# A minibinder for an XRE-family transcriptional regulator

The target is a transcriptional regulator with an XRE-family HTH domain, from Microbacteriaceae.

Target sequence: MSEKDRLMDDASQATASTRPERLWRHLVGEQLRGIRTERGETLRDVAARAAVSPQYLSEIERGHKEPSSEILAALGESLDTTLLDLTNGVADRLRSATASRGEFTLAA

Starting binder: SLKEKRKEKRKLIREALKFLVKALIGGEEEVEMNFNEEEDMSDKDFEADLESAVDDVIKKYPDKLSEDSRDFLKYFVKVMAQ

Predicted structure:
């Protein structure tokens, strides 16, 4: 329908399912933001240690940018965590969301 | 060294993939996955090895992994192997 048009513009141009890509971006971003806010740290300080701009980190945290594994590793080091711990957090968020039967249709 | 960092990163990616598969299947026990742990693999060979491991899990648990879960695993491999 027409409200799906905005979502389709963002993700529907590929032949692969766009749901997993959007889900990955948002779960990763939520995990990173969660760790940063628990530590009481600013976007500026975390981004500087990871050699990315605060704007880029903000986009990652909101699920608007897809970070490479290299960027994820750098952000993990900046947040004193590991890629494995980040992935475990993403898996936990995924498990929680599927248990609640919520659809992962995210408005950007 | 860069080779040592790559080896450690790849080890972490393999463990993360095992955990993610376990979470998606919904079991409490470890899922057995077989990887080629050769240290000097190219990035393309590493990605292909992860894809093969995911394909094997899909074949082993056809009733436990929805189409969306299968797509998620394949996307994870694509992102993390780069």

Every structure and outcome here comes from a prediction model, and no binding has been measured.

## The helices facing target W24 and T87

Step 1. What happens when the starting binder, our first parent, takes E28G and Y75F together? Loop residue E28 has no steady target contact. Y75, in helix 3, lies against target E21, W24 and E66 and hydrogen-bonds to E66.

Result: Predicted affinity decreases, and no reliable pose emerges. Losing the tyrosine hydroxyl may matter, but so may the more flexible loop.

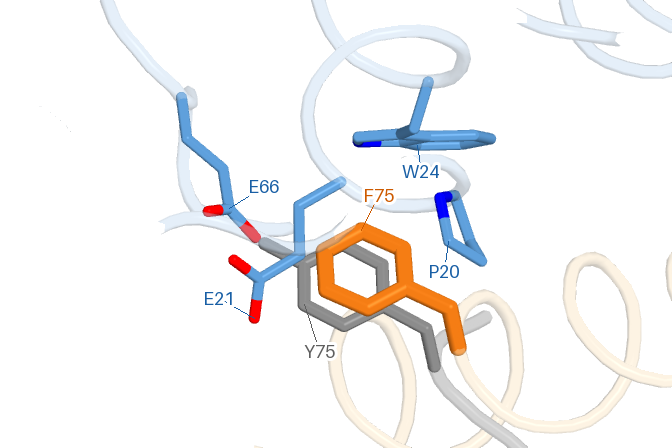
Y75F near target E21, W24 and E66, with the old side chain gray, the new one orange and target residues blue. Here and below, any dashes link polar atoms that lie close in one sampled model; the text counts only contacts that most of the models share.

Step 2. What does A16Y do in helix 1, where the binder's alanine rests on target T87?

Result: The variant is expected to be a weaker binder. Its placement is uncertain, and the ring is probably too large for this spot.

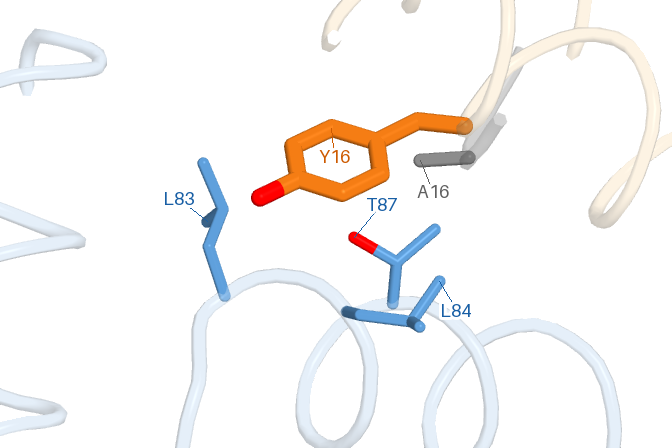
A16Y beside target L83, L84 and T87.

Step 3. How does Y75W fare in place of the tyrosine that touches target E21, W24 and E66?

Result: It is inferior by the score, with no dependable pose. Tryptophan is bulkier and may be unable to reproduce the hydrogen bond to target E66.

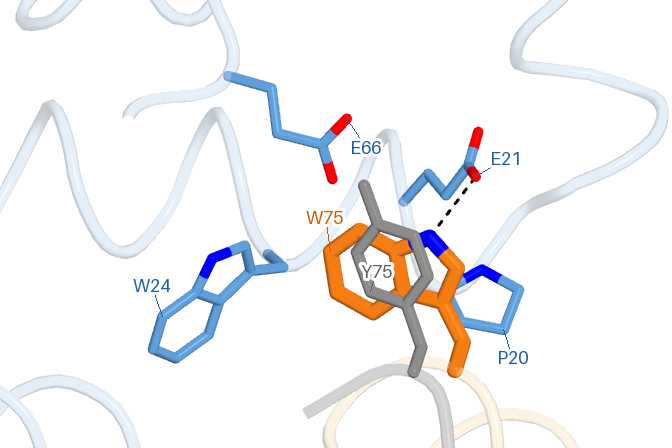
Y75W among target P20, E21, W24 and E66.

Step 4. What follows from V79G, which removes a helix 3 side chain lying against target W24?

Result: Predicted affinity falls, and the binding geometry becomes uncertain. Glycine offers the target's ring no side chain and may also loosen the helix.

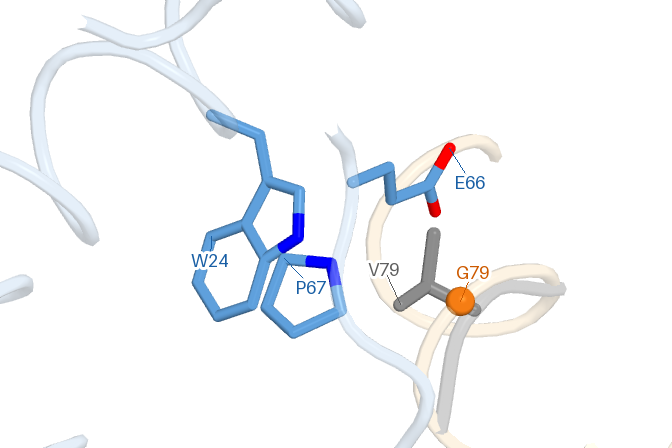
V79G near target W24, E66 and P67.

Step 5. Where does Y75H lead, putting a smaller polar ring where tyrosine hydrogen-bonds to target E66?

Result: Predicted affinity is about the same, so the parent stays. Histidine keeps that bond and the packing on target E21 and W24, while binder L20 gains target T87. A smaller polar group apparently can do the tyrosine's job.

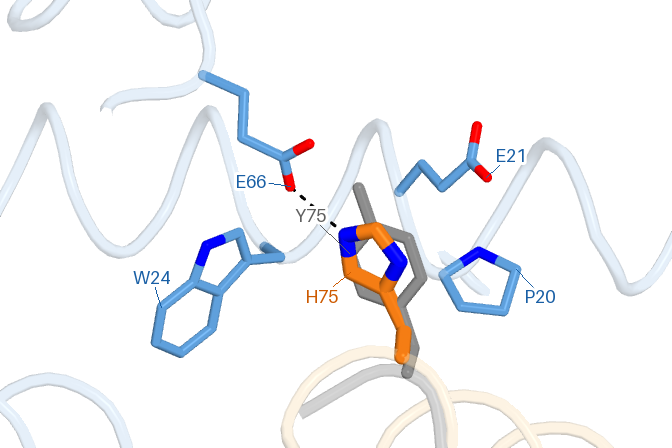
Y75H with target P20, E21, W24 and E66.

Step 6. What is the effect of E15I in helix 1, where glutamate leans on target L84?

Result: The score is essentially unchanged, and the mutation is not kept. Isoleucine still touches target L84, so the charge seems dispensable. Elsewhere, binder A23 gains target A91 and binder V79 gains target E66, while binder F76 leaves target T87 and binder M80 leaves target W24.

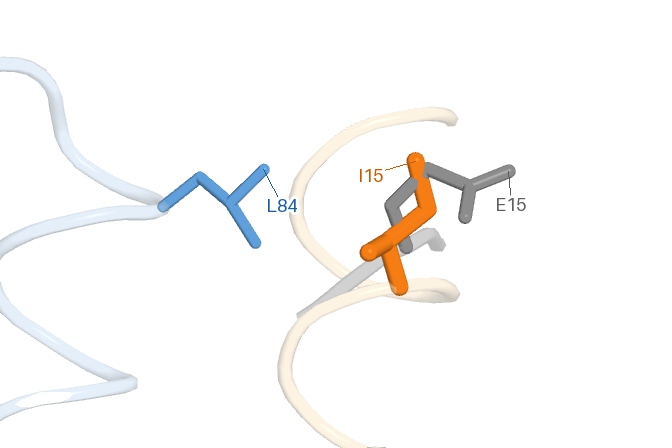
E15I next to target L84.

Step 7. How does F72L affect helix 3, whose phenylalanine nestles against target L23, W24 and L94?

Result: A weaker binder is expected, and the model cannot place it reliably. Leucine is hydrophobic too, but probably fills this patch less well than a broad, flat ring.

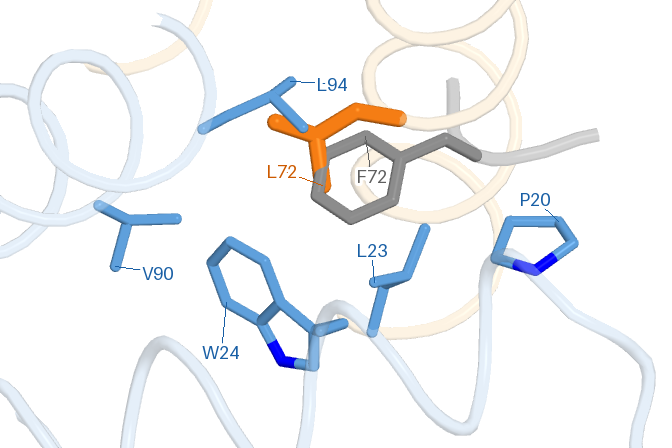
F72L among target L23, W24, V90 and L94.

Step 8. What comes of pairing Y75R with M80R? Binder Y75 meets target E21, W24 and E66, and binder M80, also in helix 3, meets target W24, S69 and L83.

Result: Predicted affinity decreases, without a trustworthy pose. A charge at binder position 80 may clash with its largely nonpolar surroundings, though neither arginine is tested alone.

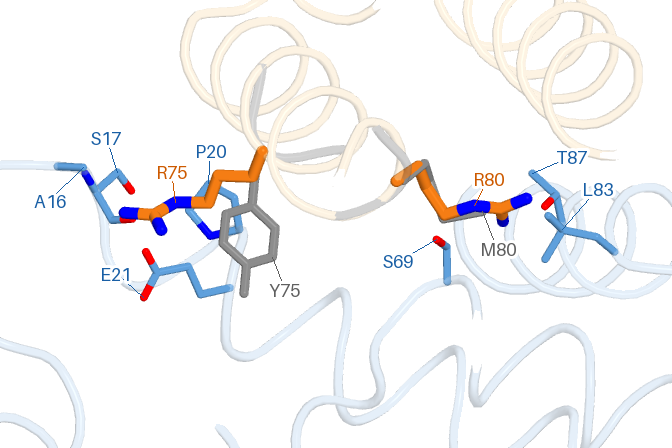
Y75R and M80R laid onto the parent's pose, near target P20, E21, S69 and L83.

Step 9. What does E15Y make of the glutamate's contact with target L84?

Result: This variant is inferior by the score, and its pose is unresolved. Since isoleucine is tolerated, the ring's bulk is a likelier cause than the lost charge.

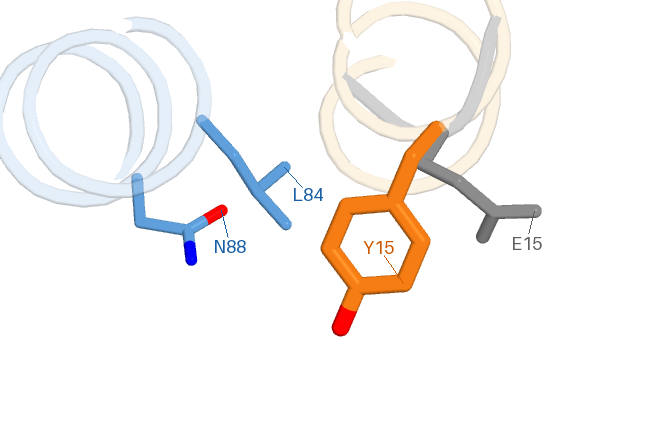
E15Y laid onto the parent's pose, beside target L84 and N88.

Step 10. How does A16V, a modest enlargement of the alanine on target T87, turn out?

Result: It is expected to be a weaker binder, again with no clear placement. Together with A16Y, this suggests little spare room, although valine also suits helices less well than alanine.

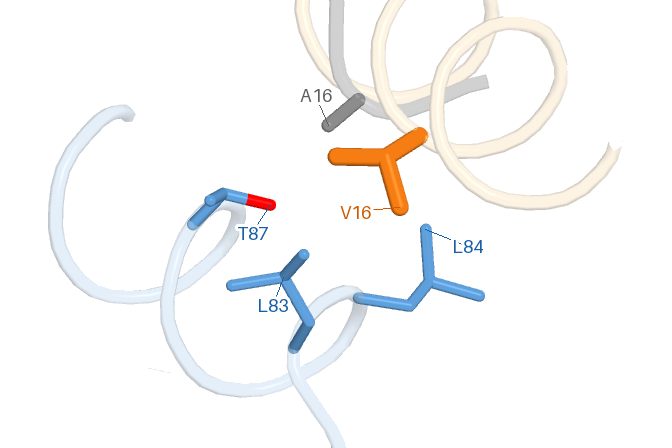
A16V facing target L83, L84 and T87.

Step 11. What does M80Q do by itself, replacing the methionine against target W24, S69 and L83?

Result: Predicted affinity drops, and no convincing pose is found. Glutamine has a similar length but a polar tip, so this site probably prefers a hydrophobic side chain.

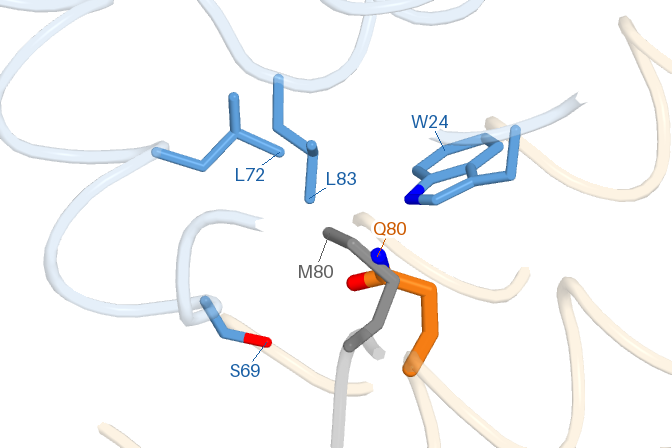
M80Q among target W24, S69, L72 and L83.

Step 12. What happens with E15T, a short polar replacement for the glutamate on target L84?

Result: Predicted affinity holds about level, and the parent is retained. Threonine keeps that contact, while binder L20 reaches target T87 and binder A23 reaches target A91. The position seems to accept varied chemistry at moderate size.

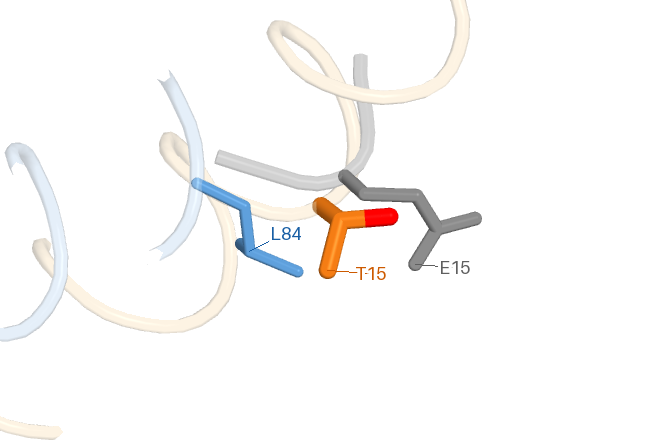
E15T alongside target L84.

## Helix 1 along target T87 to A91

Step 13. How do F19V and S69A act together? Binder F19, in helix 1, lies on target N88 and A91; binder S69, in helix 3, makes no steady target contact.

Result: The pair is superior by the score and becomes the parent. Binder V19 touches target T87 and N88, and binder A69 touches target F104. Binder K9 gains a salt bridge to target E70, binder L20 moves from target A91 to T87, and binder A23 meets target A91. Binder F76 loses target T87, and binder M80 loses target W24. Less bulk may help helix 1 settle, but the credit cannot be assigned to either mutation.

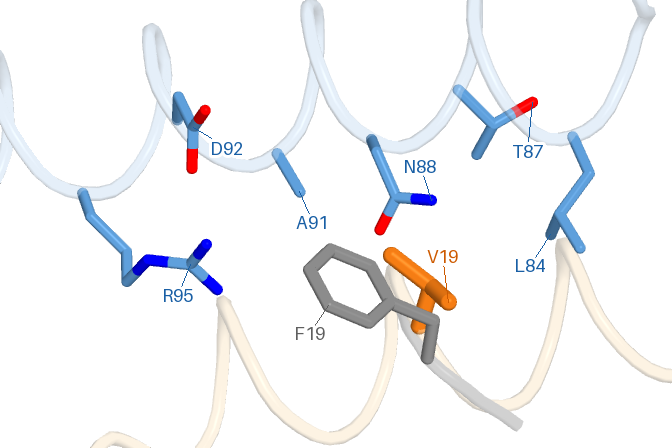
F19V near target T87, N88 and A91.

Step 14. What does L20A do to this parent, whose helix 1 leucine presses on target T87?

Result: Predicted affinity increases greatly, and the mutation is carried forward. The alanine only grazes target T87 and A91, and the binder shifts. Binder L12 and A16 now reach target L83, and binder L24 reaches target A91. Binder K9 loses its bonds to target S69 and E70, and binder V19 leaves target T87. The leucine may have been a wedge, keeping its neighbours from packing well.

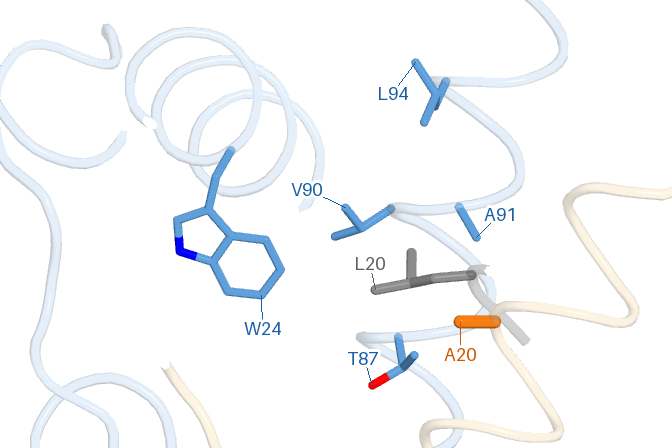
L20A facing target T87, V90, A91 and L94.

## Helix 3 around target W24

Step 15. What is the effect of Y75Q, now that the tyrosine touches target P20, E21, W24 and E66 and hydrogen-bonds to E66?

Result: The variant is expected to be a stronger binder and takes over as parent. Glutamine keeps the hydrogen bond and the packing on target P20, E21 and W24. Binder K9 regains its bond to target S69, which binder M80 also touches, while binder F76 loses a contact with target T87. A slimmer polar side chain may fit more easily here.

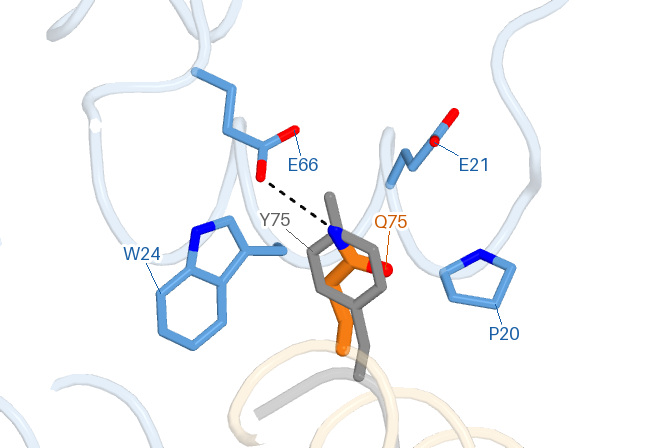
Y75Q with target P20, E21, W24 and E66.

Step 16. How does F72M fare, replacing the ring that now contacts target W24, L27, V90 and L94?

Result: Predicted affinity decreases sharply, no reliable pose remains, and F72 is kept. As with leucine, hydrophobicity alone seems insufficient; the ring's shape probably matters.

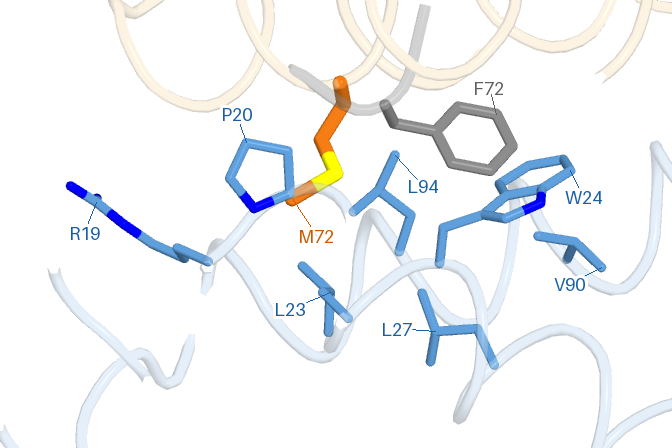
F72M among target W24, L27, V90 and L94.

Step 17. What follows from Q75D, where glutamine touches target P20, E21 and W24 and hydrogen-bonds to target E66?

Result: It is superior by the score and is adopted. Aspartate takes different partners, forming a salt bridge with target R25 and hydrogen bonds to target T15 and the backbone of W24 and R25. It packs against these residues and target L23. Binder I13, V19 and A23 gain target S69, T87 and A91, respectively. Binder K9 loses its bond to target S69, binder A16 leaves target L83, and binder D68 leaves target L23. The short carboxylate plausibly suits both the arginine and the backbone NH groups near the start of a target helix.

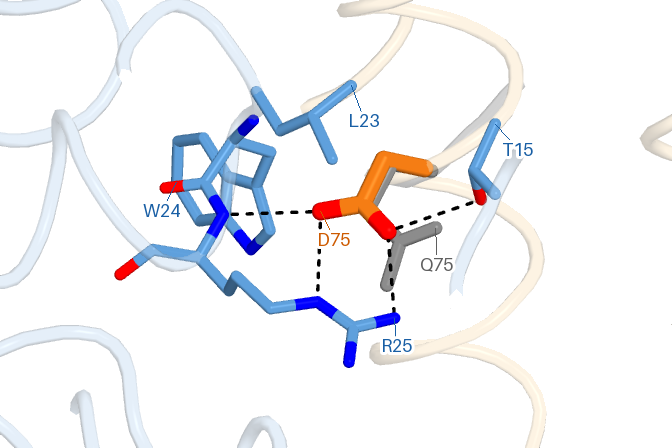
Q75D with the old binder laid onto the new pose, near target T15, L23, W24 and R25.

## What this target wants from a binder

The best design carries F19V, L20A, S69A and Y75D. It has a confidently modelled interface and is expected to be a much stronger binder than the start.

Final sequence: SLKEKRKEKRKLIREALKVAVKALIGGEEEVEMNFNEEEDMSDKDFEADLESAVDDVIKKYPDKLSEDARDFLKDFVKVMAQ

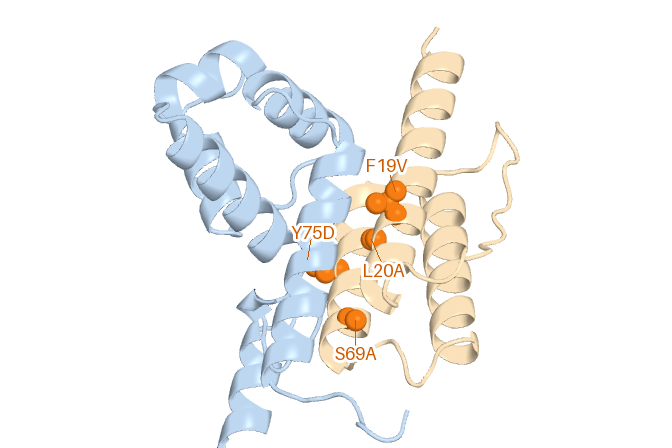
The final complex, with the target pale blue, the binder pale orange and side chains that differ from the start as orange spheres.

The predictions favor a hydrophobic core around target W24. Binder F72 covers it along with target L27, V90, A91 and L94, supported by binder F76, V79 and M80. Keep the ring at 72, a side chain at 79 and nonpolar character at 80.

Along helix 1, they favor small side chains facing target T87 to A91: alanine at binder positions 16 and 20, and valine at 19, though that is tested only with S69A. Binder L12 and L24 extend the packing to target L83 and L94. Binder position 15 tolerates glutamate, isoleucine or threonine.

At binder position 75, the predictions favor a compact hydrogen-bonding residue, above all aspartate paired with target R25. Nearby, binder D68 forms salt bridges with target R19 and R22, although it is never varied.

The changes to avoid, by these predictions, are tyrosine at 15, valine or tyrosine at 16, leucine or methionine at 72, tryptophan at 75, glycine at 79 and glutamine at 80.